# Antibody Fv variants against human Enhancer of rudimentary homolog

The target was human Enhancer of rudimentary homolog, a small, conserved protein. The site comprised its C-terminal helix and tail, a neighbouring loop and adjoining helical residues. All structures and binding outcomes described here came from computational prediction, and none was measured.

Target sequence: SHTILLVQPTKRPEGRTYADYESVNECMEGVCKMYEEHLKRMNPNSPSITYDISQLFDFIDDLADLSCLVYRADTQTYQPYNKDWIKEKIYVLLRRQAQQAGK

Starting Fv: VH: EVQLVESGGGLVQPGRSLRLSCTASGFSISGHIMSWVRQAPGKGLEWVAEIMKRGIVVHTEYAESVKGRFTISRDDSKSIVYLQMNSLRTEDTALYYCTREGAYDDPITGETYFYMDVWGKGTTVTVSS VL: DIQMTQSPSSVSASVGDRVTITCRASQSIRSYLNWYQQKPGKAPKLLIYAASRLQSGVPSRFSGSGSGTDFTLTISSLQPEDFASYFCQQSKELPWTFGGGTKVEME

In silico complex, binder last:
């Protein structure tokens, strides 16, 4: 489903931005990538950075706002979801991606 | 043949440490979430810890009863999972199993189901004065 | 934490009997329920995942049903190799939690 990510990094509304994705999973990967780019900027000389999911979730909690709109074909509307839902979807996605192809 | 073999168990006094090892063969642990589950004598099963790795993401989770005392780790190049157990208590006495997690993606609902599809034989840890 | 209550704690049965084991979750787990078999002195073995799906290599006499909070494992015609303990386990959320087990023993 088409998914729109809404990001407000700080309390300043001028920093608000959005991105769109072809699916929920691509949107969740985009959130992970946003954090990974943040890590690269903070650690420019560290070629082997790793992180725990809790660090990603702390980063998300520190954003002033993070939400997404997911298109629902059955209602032809966008359903809004908050940070907690996004964290849950990221968690399941990363757990699944940590495994070889399933059943 | 897919196999997990645990080692490093033994008899220790409370407050001491042990390190368990789990050696995998017949598959690569690099593509799997690995975990430890324990079974106290004559009792049921208790999940202890898990570790996942996906690219630069390395994530661990622990049962509340062991958090801060146990550390799970992995060496994918050697196909070994470790459980470092510090500050051991008599309540930690159990047979410790290493497990591999699998997943099923339901194509109709889009739900992902997780389960433990490979178990080792276990290694016994006895904590007693 | 999601608590899993399993009953009965033991059952005496004969070869050929139909055996039913139940498992109840303290809150809805939809279909995130697995069943394991454990023979004496051996590690658990996965039988059923996603409440009702048979793991590869598991005989068709085993079946699972239920959703939400109430689940059953059924052995349609008990065989000698089926005398074992059976555990349910929820996979809805960490920590993974197990039922207390059901021992199926020869009458």
């Amino acid at each position: 489903s088409h998914t729109i990510l809404l990001v407000q990094p700080t309390k300043r509304p001028e920093g608000r931005t959005y991105a769109d994705y072809e699916s929920v999973n691509e949107c969740m990967e985009g959130v992970c990538k946003m954090y990974e780019e943040h890590l690269k900027r903070m650690n420019p000389n560290s070629p082997s950075i790793t992180y725990d999911i809790s660090q990603l979730f702390d980063f998300i909690d520190d954003l002033a706002d993070l939400s997404c709109l997911v298109y629902r074909a059955d209602t032809q509307t966008y359903q809004p979801y908050n940070k907690d839902w996004i964290k849950e979807k990221i968690y399941v996605l990363l757990r699944r991606q940590a495994q070889q192809a399933g059943k | 043949e897919v196999q997990l073999v645990e080692s490093g168990g033994g008899l220790v006094q409370p407050g001491r440490s042990l390190r368990l090892s789990c050696t995998a063969s017949g598959f690569s642990i690099s593509g799997h979430i690995m975990s430890w589950v324990r079974q106290a004598p004559g009792k049921g099963l208790e999940w202890v810890a898990e570790i996942m790795k996906r690219g630069i993401v390395v994530h661990t989770e622990y049962a509340e009863s062991v958090k801060g005392r146990f550390t799970i780790s992995r060496d994918d190049s050697k196909s070994i999972v470790y459980l470092q157990m510090n500050s051991l208590r008599t309540e930690d006495t159990a047979l410790y199993y290493c497990t591999r997690e699998g997943a099923y993606d339901d194509p109709i609902t889009g739900e992902t189901y997780f389960y433990m599809d490979v178990w080792g034989k276990g290694t016994t840890v006895t904590v007693s004065s | 934490d999601i608590q899993m209550t399993q009953s009965p704690s033991s059952v005496s049965a004969s070869v050929g009997d139909r055996v039913t084991i139940t498992c109840r979750a303290s809150q809805s787990i939809r279909s995130y329920l697995n069943w394991y078999q454990q023979k004496p002195g051996k590690a658990p073995k996965l039988l059923i995942y996603a409440a009702s799906r048979l793991q590869s290599g598991v005989p068709s006499r085993f079946s699972g049903s239920g959703s939400g909070t109430d689940f059953t494992l059924t052995i349609s015609s008990l065989q000698p190799e089926d005398f074992a303990s059976y555990f349910c386990q929820q996979s809805k959320e960490l920590p993974w939690t197990f039922g207390g087990g059901t021992k199926v023993e020869m009458e």

Residues are numbered sequentially along each chain, not by an antibody scheme. Each variant was made from and compared with the current lead, initially the starting Fv.

## Heavy-chain K53S and E101I with light-chain Y32H

With these mutations, predicted binding weakened, and none was kept. Heavy-chain E101 in CDR-H3 had formed a salt bridge with target R95, whereas isoleucine made only a backbone hydrogen bond to target Q99. Before and after, heavy-chain residue 53 (CDR-H2) merely grazed target A98, and light-chain residue 32 (CDR-L1) had no stable contact. The Fv also shifted on the target. Losing the charge pair was a plausible cause, although it was not isolated.

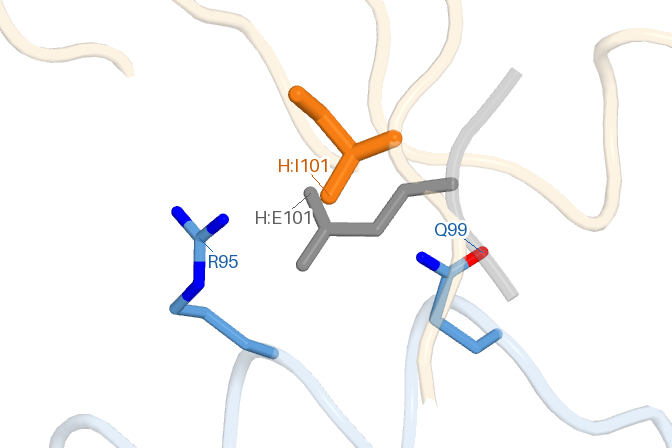
Heavy-chain E101I, with the old side chain in gray, the new one in orange, and target R95 and Q99 in blue. These views use one predicted model apiece and draw its polar contacts as dashes; only those that persist from model to model count as bonds in the text.

## Heavy-chain S28D, I33V and A103S

Versus the current lead, this variant was predicted to bind worse and was set aside. In CDR-H1, residue 28 had no stable contact either way, while shortening I33 to valine preserved packing against target Q99 but not R95. In CDR-H3, S103 hydrogen-bonded to target K103 but lacked alanine's packing against target R96. Reduced nonpolar contact with these arginines may have contributed.

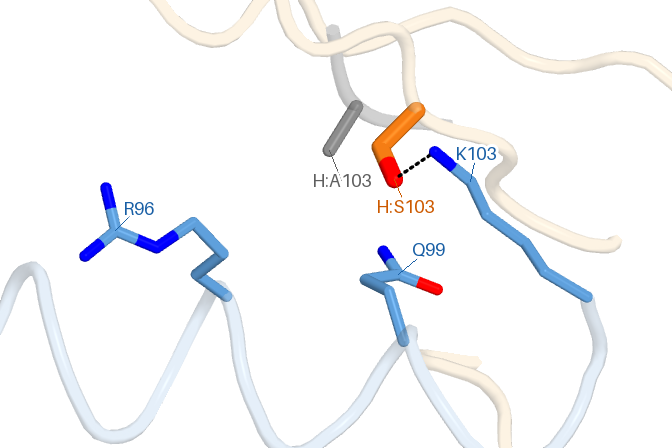
Heavy-chain A103S with target R96, Q99 and K103.

## Heavy-chain Y115F

The model suggested that Y115F left affinity lower than before, so tyrosine was retained. This CDR-H3 residue had rested against target K103, whereas phenylalanine made no persistent contact. Heavy-chain G31 and H32 also lost their backbone hydrogen bonds to target Q100 and A98. The hydroxyl may have helped to position the ring near the target's tail.

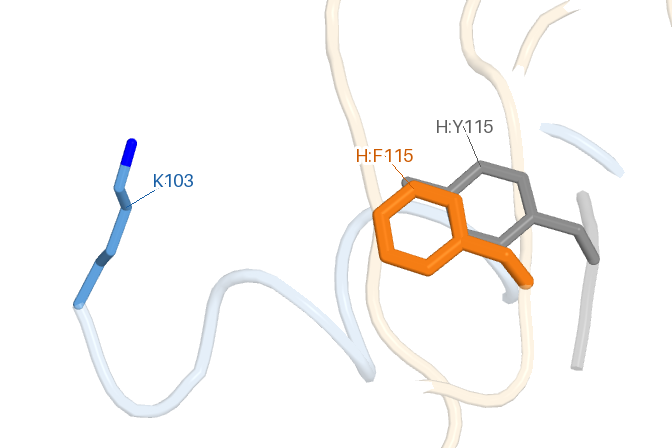
Heavy-chain Y115F with target K103.

## Light-chain Q55Y

Q55Y was predicted to be a probably neutral change and was not adopted. The CDR-L2 glutamine had hydrogen-bonded to target K103, while tyrosine found no lasting partner. New contacts from heavy-chain G31 and H32 to target G102 may have offset the loss.

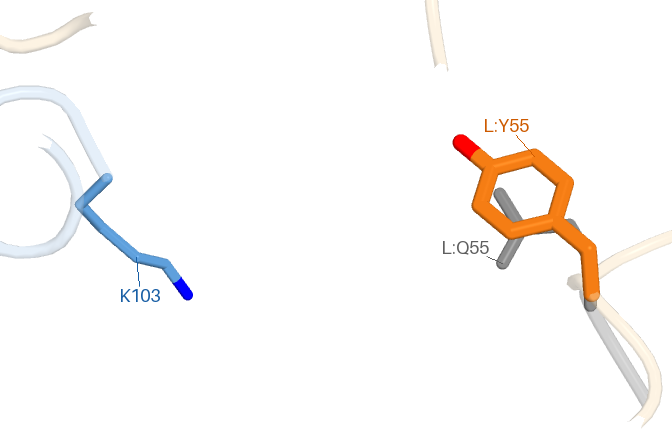
Light-chain Q55Y with target K103.

## Heavy-chain M52F, V57L and A103L

This variant showed better predicted binding and became the current lead. In CDR-H2, F52 packed against target I53, L94, R95 and A98, as methionine had, and L57 added target D52 to valine's contacts with Y51, I53 and L94. In CDR-H3, L103 lay against target R96 and Q99 but lacked alanine's backbone hydrogen bonds. Heavy-chain R54 gained a salt bridge with target E36. Bulkier nonpolar side chains may have fitted the surface more closely, but no single mutation could be credited.

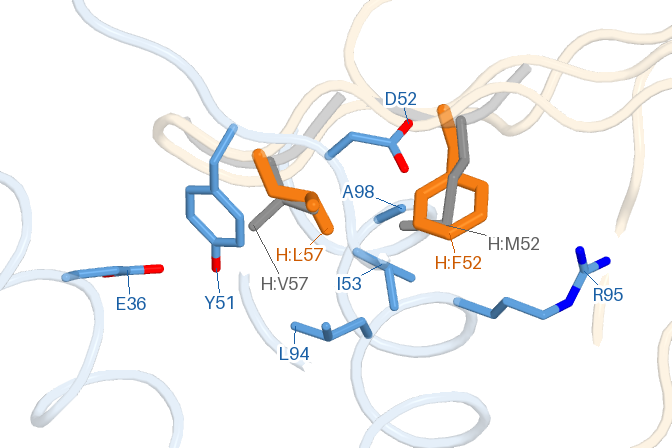
Heavy-chain M52F and V57L with target E36, Y51, D52, I53, L94, R95 and A98.

## Heavy-chain I56K, L57V and L103N

This variant's modelled engagement with the target likely remained steady, and the current lead was kept. In CDR-H2, K56 preserved isoleucine's contacts with target E36 and Y51 but brought a like charge near target K40, while V57 no longer reached target D52. In CDR-H3, N103 exchanged packing against target R96 for hydrogen bonds to Q99 and K103. Gains and losses may have cancelled.

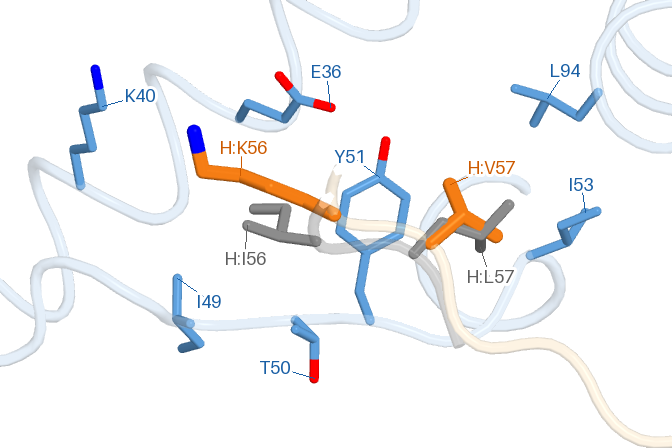
Heavy-chain I56K and L57V with target residues including E36, K40, Y51, I53 and L94.

## Heavy-chain T112V

With T112V, predicted binding held steady, and threonine was retained. The CDR-H3 threonine had packed against target R96, and the similarly sized but nonpolar valine also reached target V92. Heavy-chain F114, however, lost contact with target R96, possibly balancing the gain.

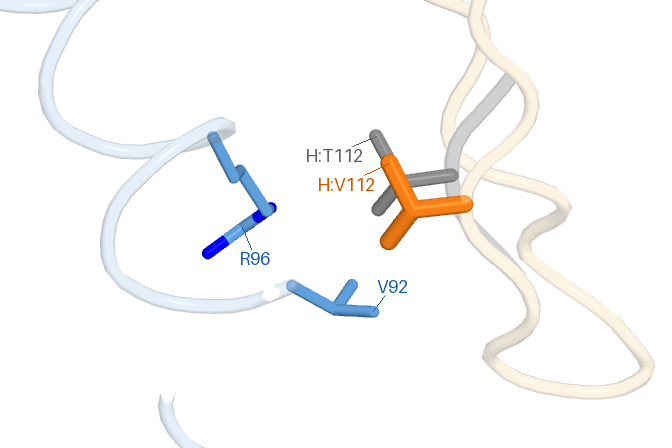
Heavy-chain T112V with target V92 and R96.

## Light-chain L94T

Versus the current lead, L94T was predicted to bind slightly better and was carried forward. Both leucine and threonine at this CDR-L3 position only brushed target Y91. The effect may have been indirect, since heavy-chain framework residue E61 gained packing and a hydrogen bond with that tyrosine, perhaps accommodated by the smaller, polar threonine.

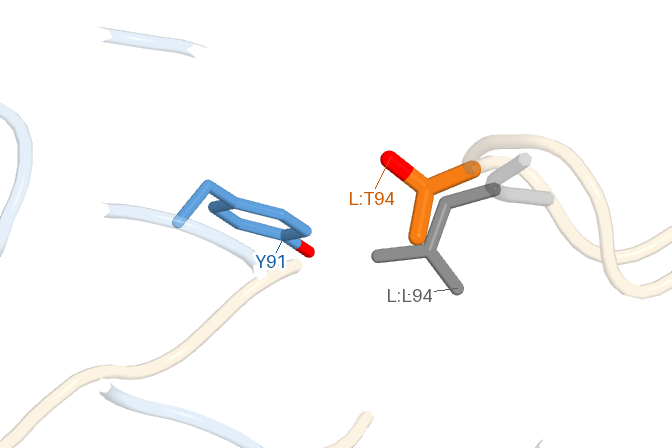
Light-chain L94T with target Y91.

## Heavy-chain T112V on the light-chain L94T background

The model suggested that T112V again left affinity where it was, and it was not adopted. Valine packed against target V92 and R96, which threonine only skimmed in this background. In apparent compensation, heavy-chain F114 lost its packing against target R96, as did heavy-chain E61 against target Y91.

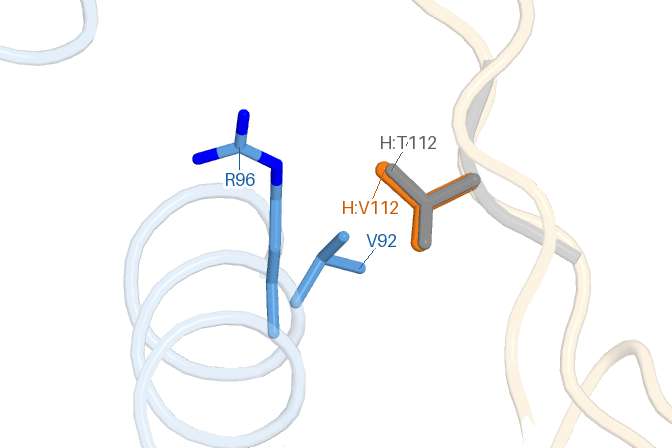
Heavy-chain T112V beside target V92 and R96.

## Heavy-chain F52D

F52D was computed to be probably a slightly worse binder and was discarded. Of the CDR-H2 phenylalanine's contacts with target I53, L94, R95 and A98, aspartate kept only the last. The Fv changed position, and heavy-chain R54 lost its salt bridge with target E36. A short, charged side chain presumably suited this largely nonpolar patch less well.

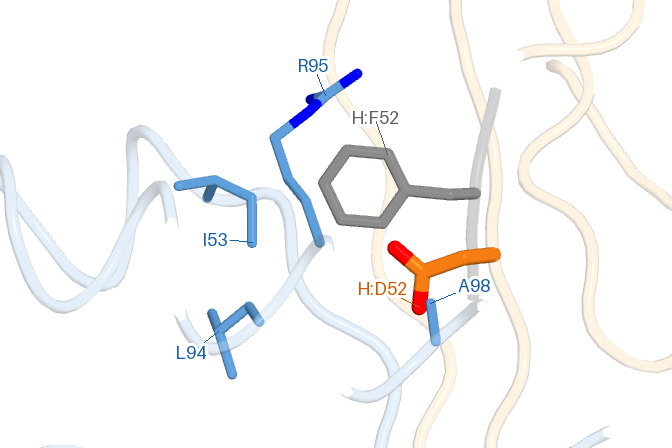
Heavy-chain F52D with target I53, L94, R95 and A98.

## Heavy-chain E50W and L103T with light-chain W96E

This variant showed poorer predicted binding and was not kept. Heavy-chain residue 50 (CDR-H2) traded its salt bridge with target R95 for packing against target I53 and Y91. Conversely, light-chain residue 96 (CDR-L3) replaced packing against target R95 with a salt bridge to it and a hydrogen bond to target Y91. Heavy-chain T103 (CDR-H3) still touched target Q99 but not R96, and the Fv shifted. The acid and aromatic ring around target R95 may not have been interchangeable, although L103T confounded that reading.

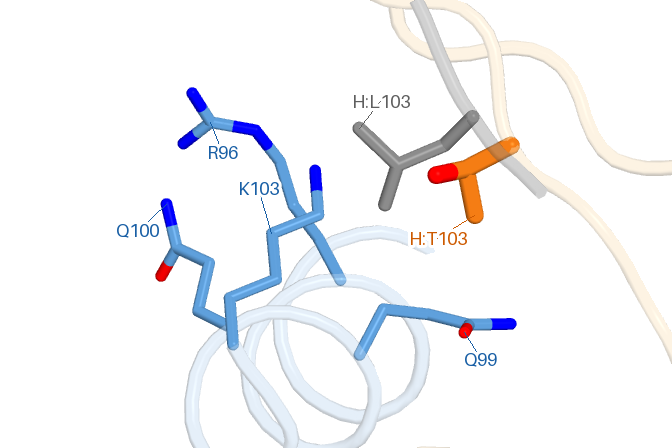
Heavy-chain L103T with target R96, Q99, Q100 and K103.

## Heavy-chain L103P

The L103P variant's modelled engagement with the target likely intensified slightly, making it the current lead. Proline kept leucine's packing against target R96 and Q99, reached G102 and restored the backbone hydrogen bond with K103 that alanine had made. Heavy-chain Y104 and Y115 and light-chain Y49 also regained contact with target K103. Proline's restricted backbone may have held CDR-H3 in a shape suited to the target's tail.

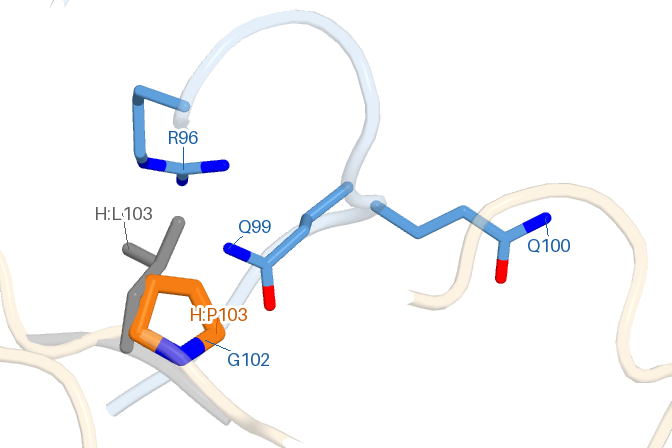
Heavy-chain L103P with target R96, Q99, Q100 and G102.

## Light-chain W96D

With W96D, predicted binding weakened, and tryptophan was retained. Its ring had packed against target R95 from CDR-L3, whereas aspartate scarcely reached the arginine and formed no salt bridge. Heavy-chain E61 also lost its contacts with target Y91. A complementary charge on so short a side chain apparently could not replace the broad aromatic surface.

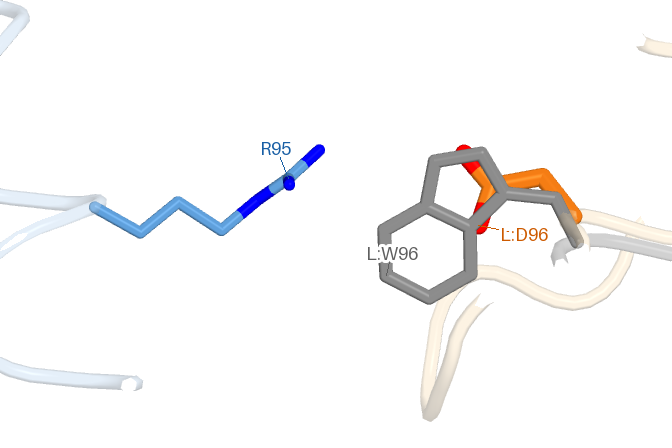
Light-chain W96D with target R95.

## Heavy-chain I33D

Versus the current lead, I33D was predicted to bind worse and was not adopted. The CDR-H1 isoleucine had packed against target R95 and Q99. Aspartate formed a salt bridge with the former and a hydrogen bond with the latter, but heavy-chain R54 lost its salt bridge with target E36 and its packing against L94. The cost of desolvating another acid beside an already paired arginine may have outweighed the new bonds.

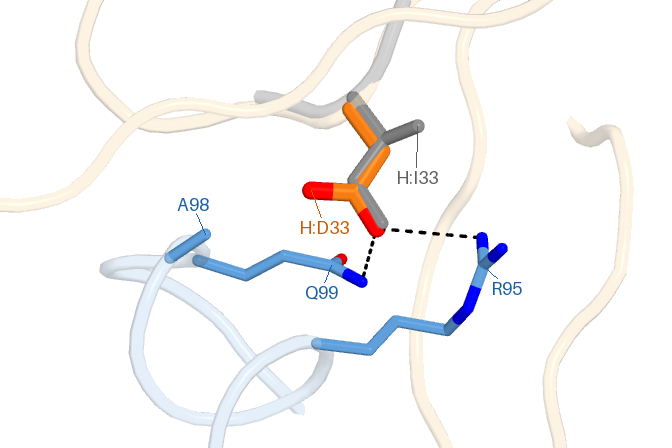
Heavy-chain I33D with target R95, A98 and Q99.

## Final design: heavy-chain M52F, V57L and A103P with light-chain L94T

The best design overall carried these four mutations. It was predicted to bind far better than the starting Fv, and its interface was modelled with confidence.

Final Fv: VH: EVQLVESGGGLVQPGRSLRLSCTASGFSISGHIMSWVRQAPGKGLEWVAEIFKRGILVHTEYAESVKGRFTISRDDSKSIVYLQMNSLRTEDTALYYCTREGPYDDPITGETYFYMDVWGKGTTVTVSS VL: DIQMTQSPSSVSASVGDRVTITCRASQSIRSYLNWYQQKPGKAPKLLIYAASRLQSGVPSRFSGSGSGTDFTLTISSLQPEDFASYFCQQSKETPWTFGGGTKVEME

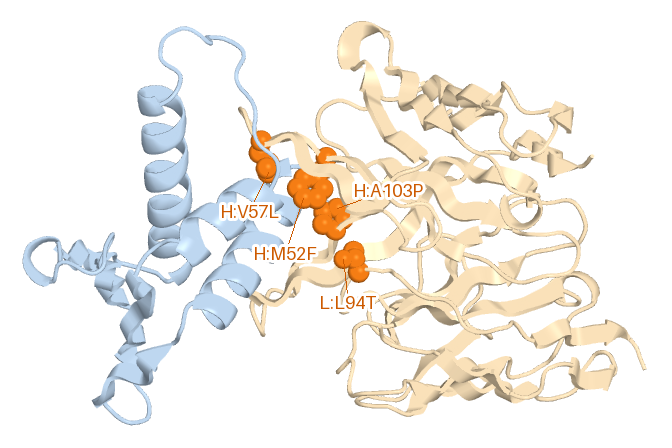
The final complex, with the target in pale blue, the Fv in pale orange and side chains that differ from the start as orange spheres.

## What the predictions favored

The predictions favored surrounding target R95 with both acids (heavy-chain E50, E61 and E101) and nonpolar or aromatic side chains (heavy-chain I33, F52 and F114, and light-chain W96). In CDR-H2, the preferred design placed bulky hydrophobic residues at positions 52 and 57 over the patch formed by target I53, L94 and A98, while positions 56 and 58 paired with the backbone of target Y51. Heavy-chain R54 and D105 supplied opposite charges for target E36 and R96, respectively.

At the target's tail, proline was slightly preferred to leucine at heavy-chain 103, and tyrosine was preferred to phenylalanine at heavy-chain 115. Threonine at light-chain 94 offered a small, probably indirect advantage, whereas light-chain Q55Y and heavy-chain T112V offered none.

The predictions disfavored aspartate in place of the packing residues at heavy-chain 33, light-chain 96 and, more mildly, heavy-chain 52, despite the nearby arginine. Removing heavy-chain E50 or E101 also accompanied weaker predicted binding, although each was changed only alongside other mutations.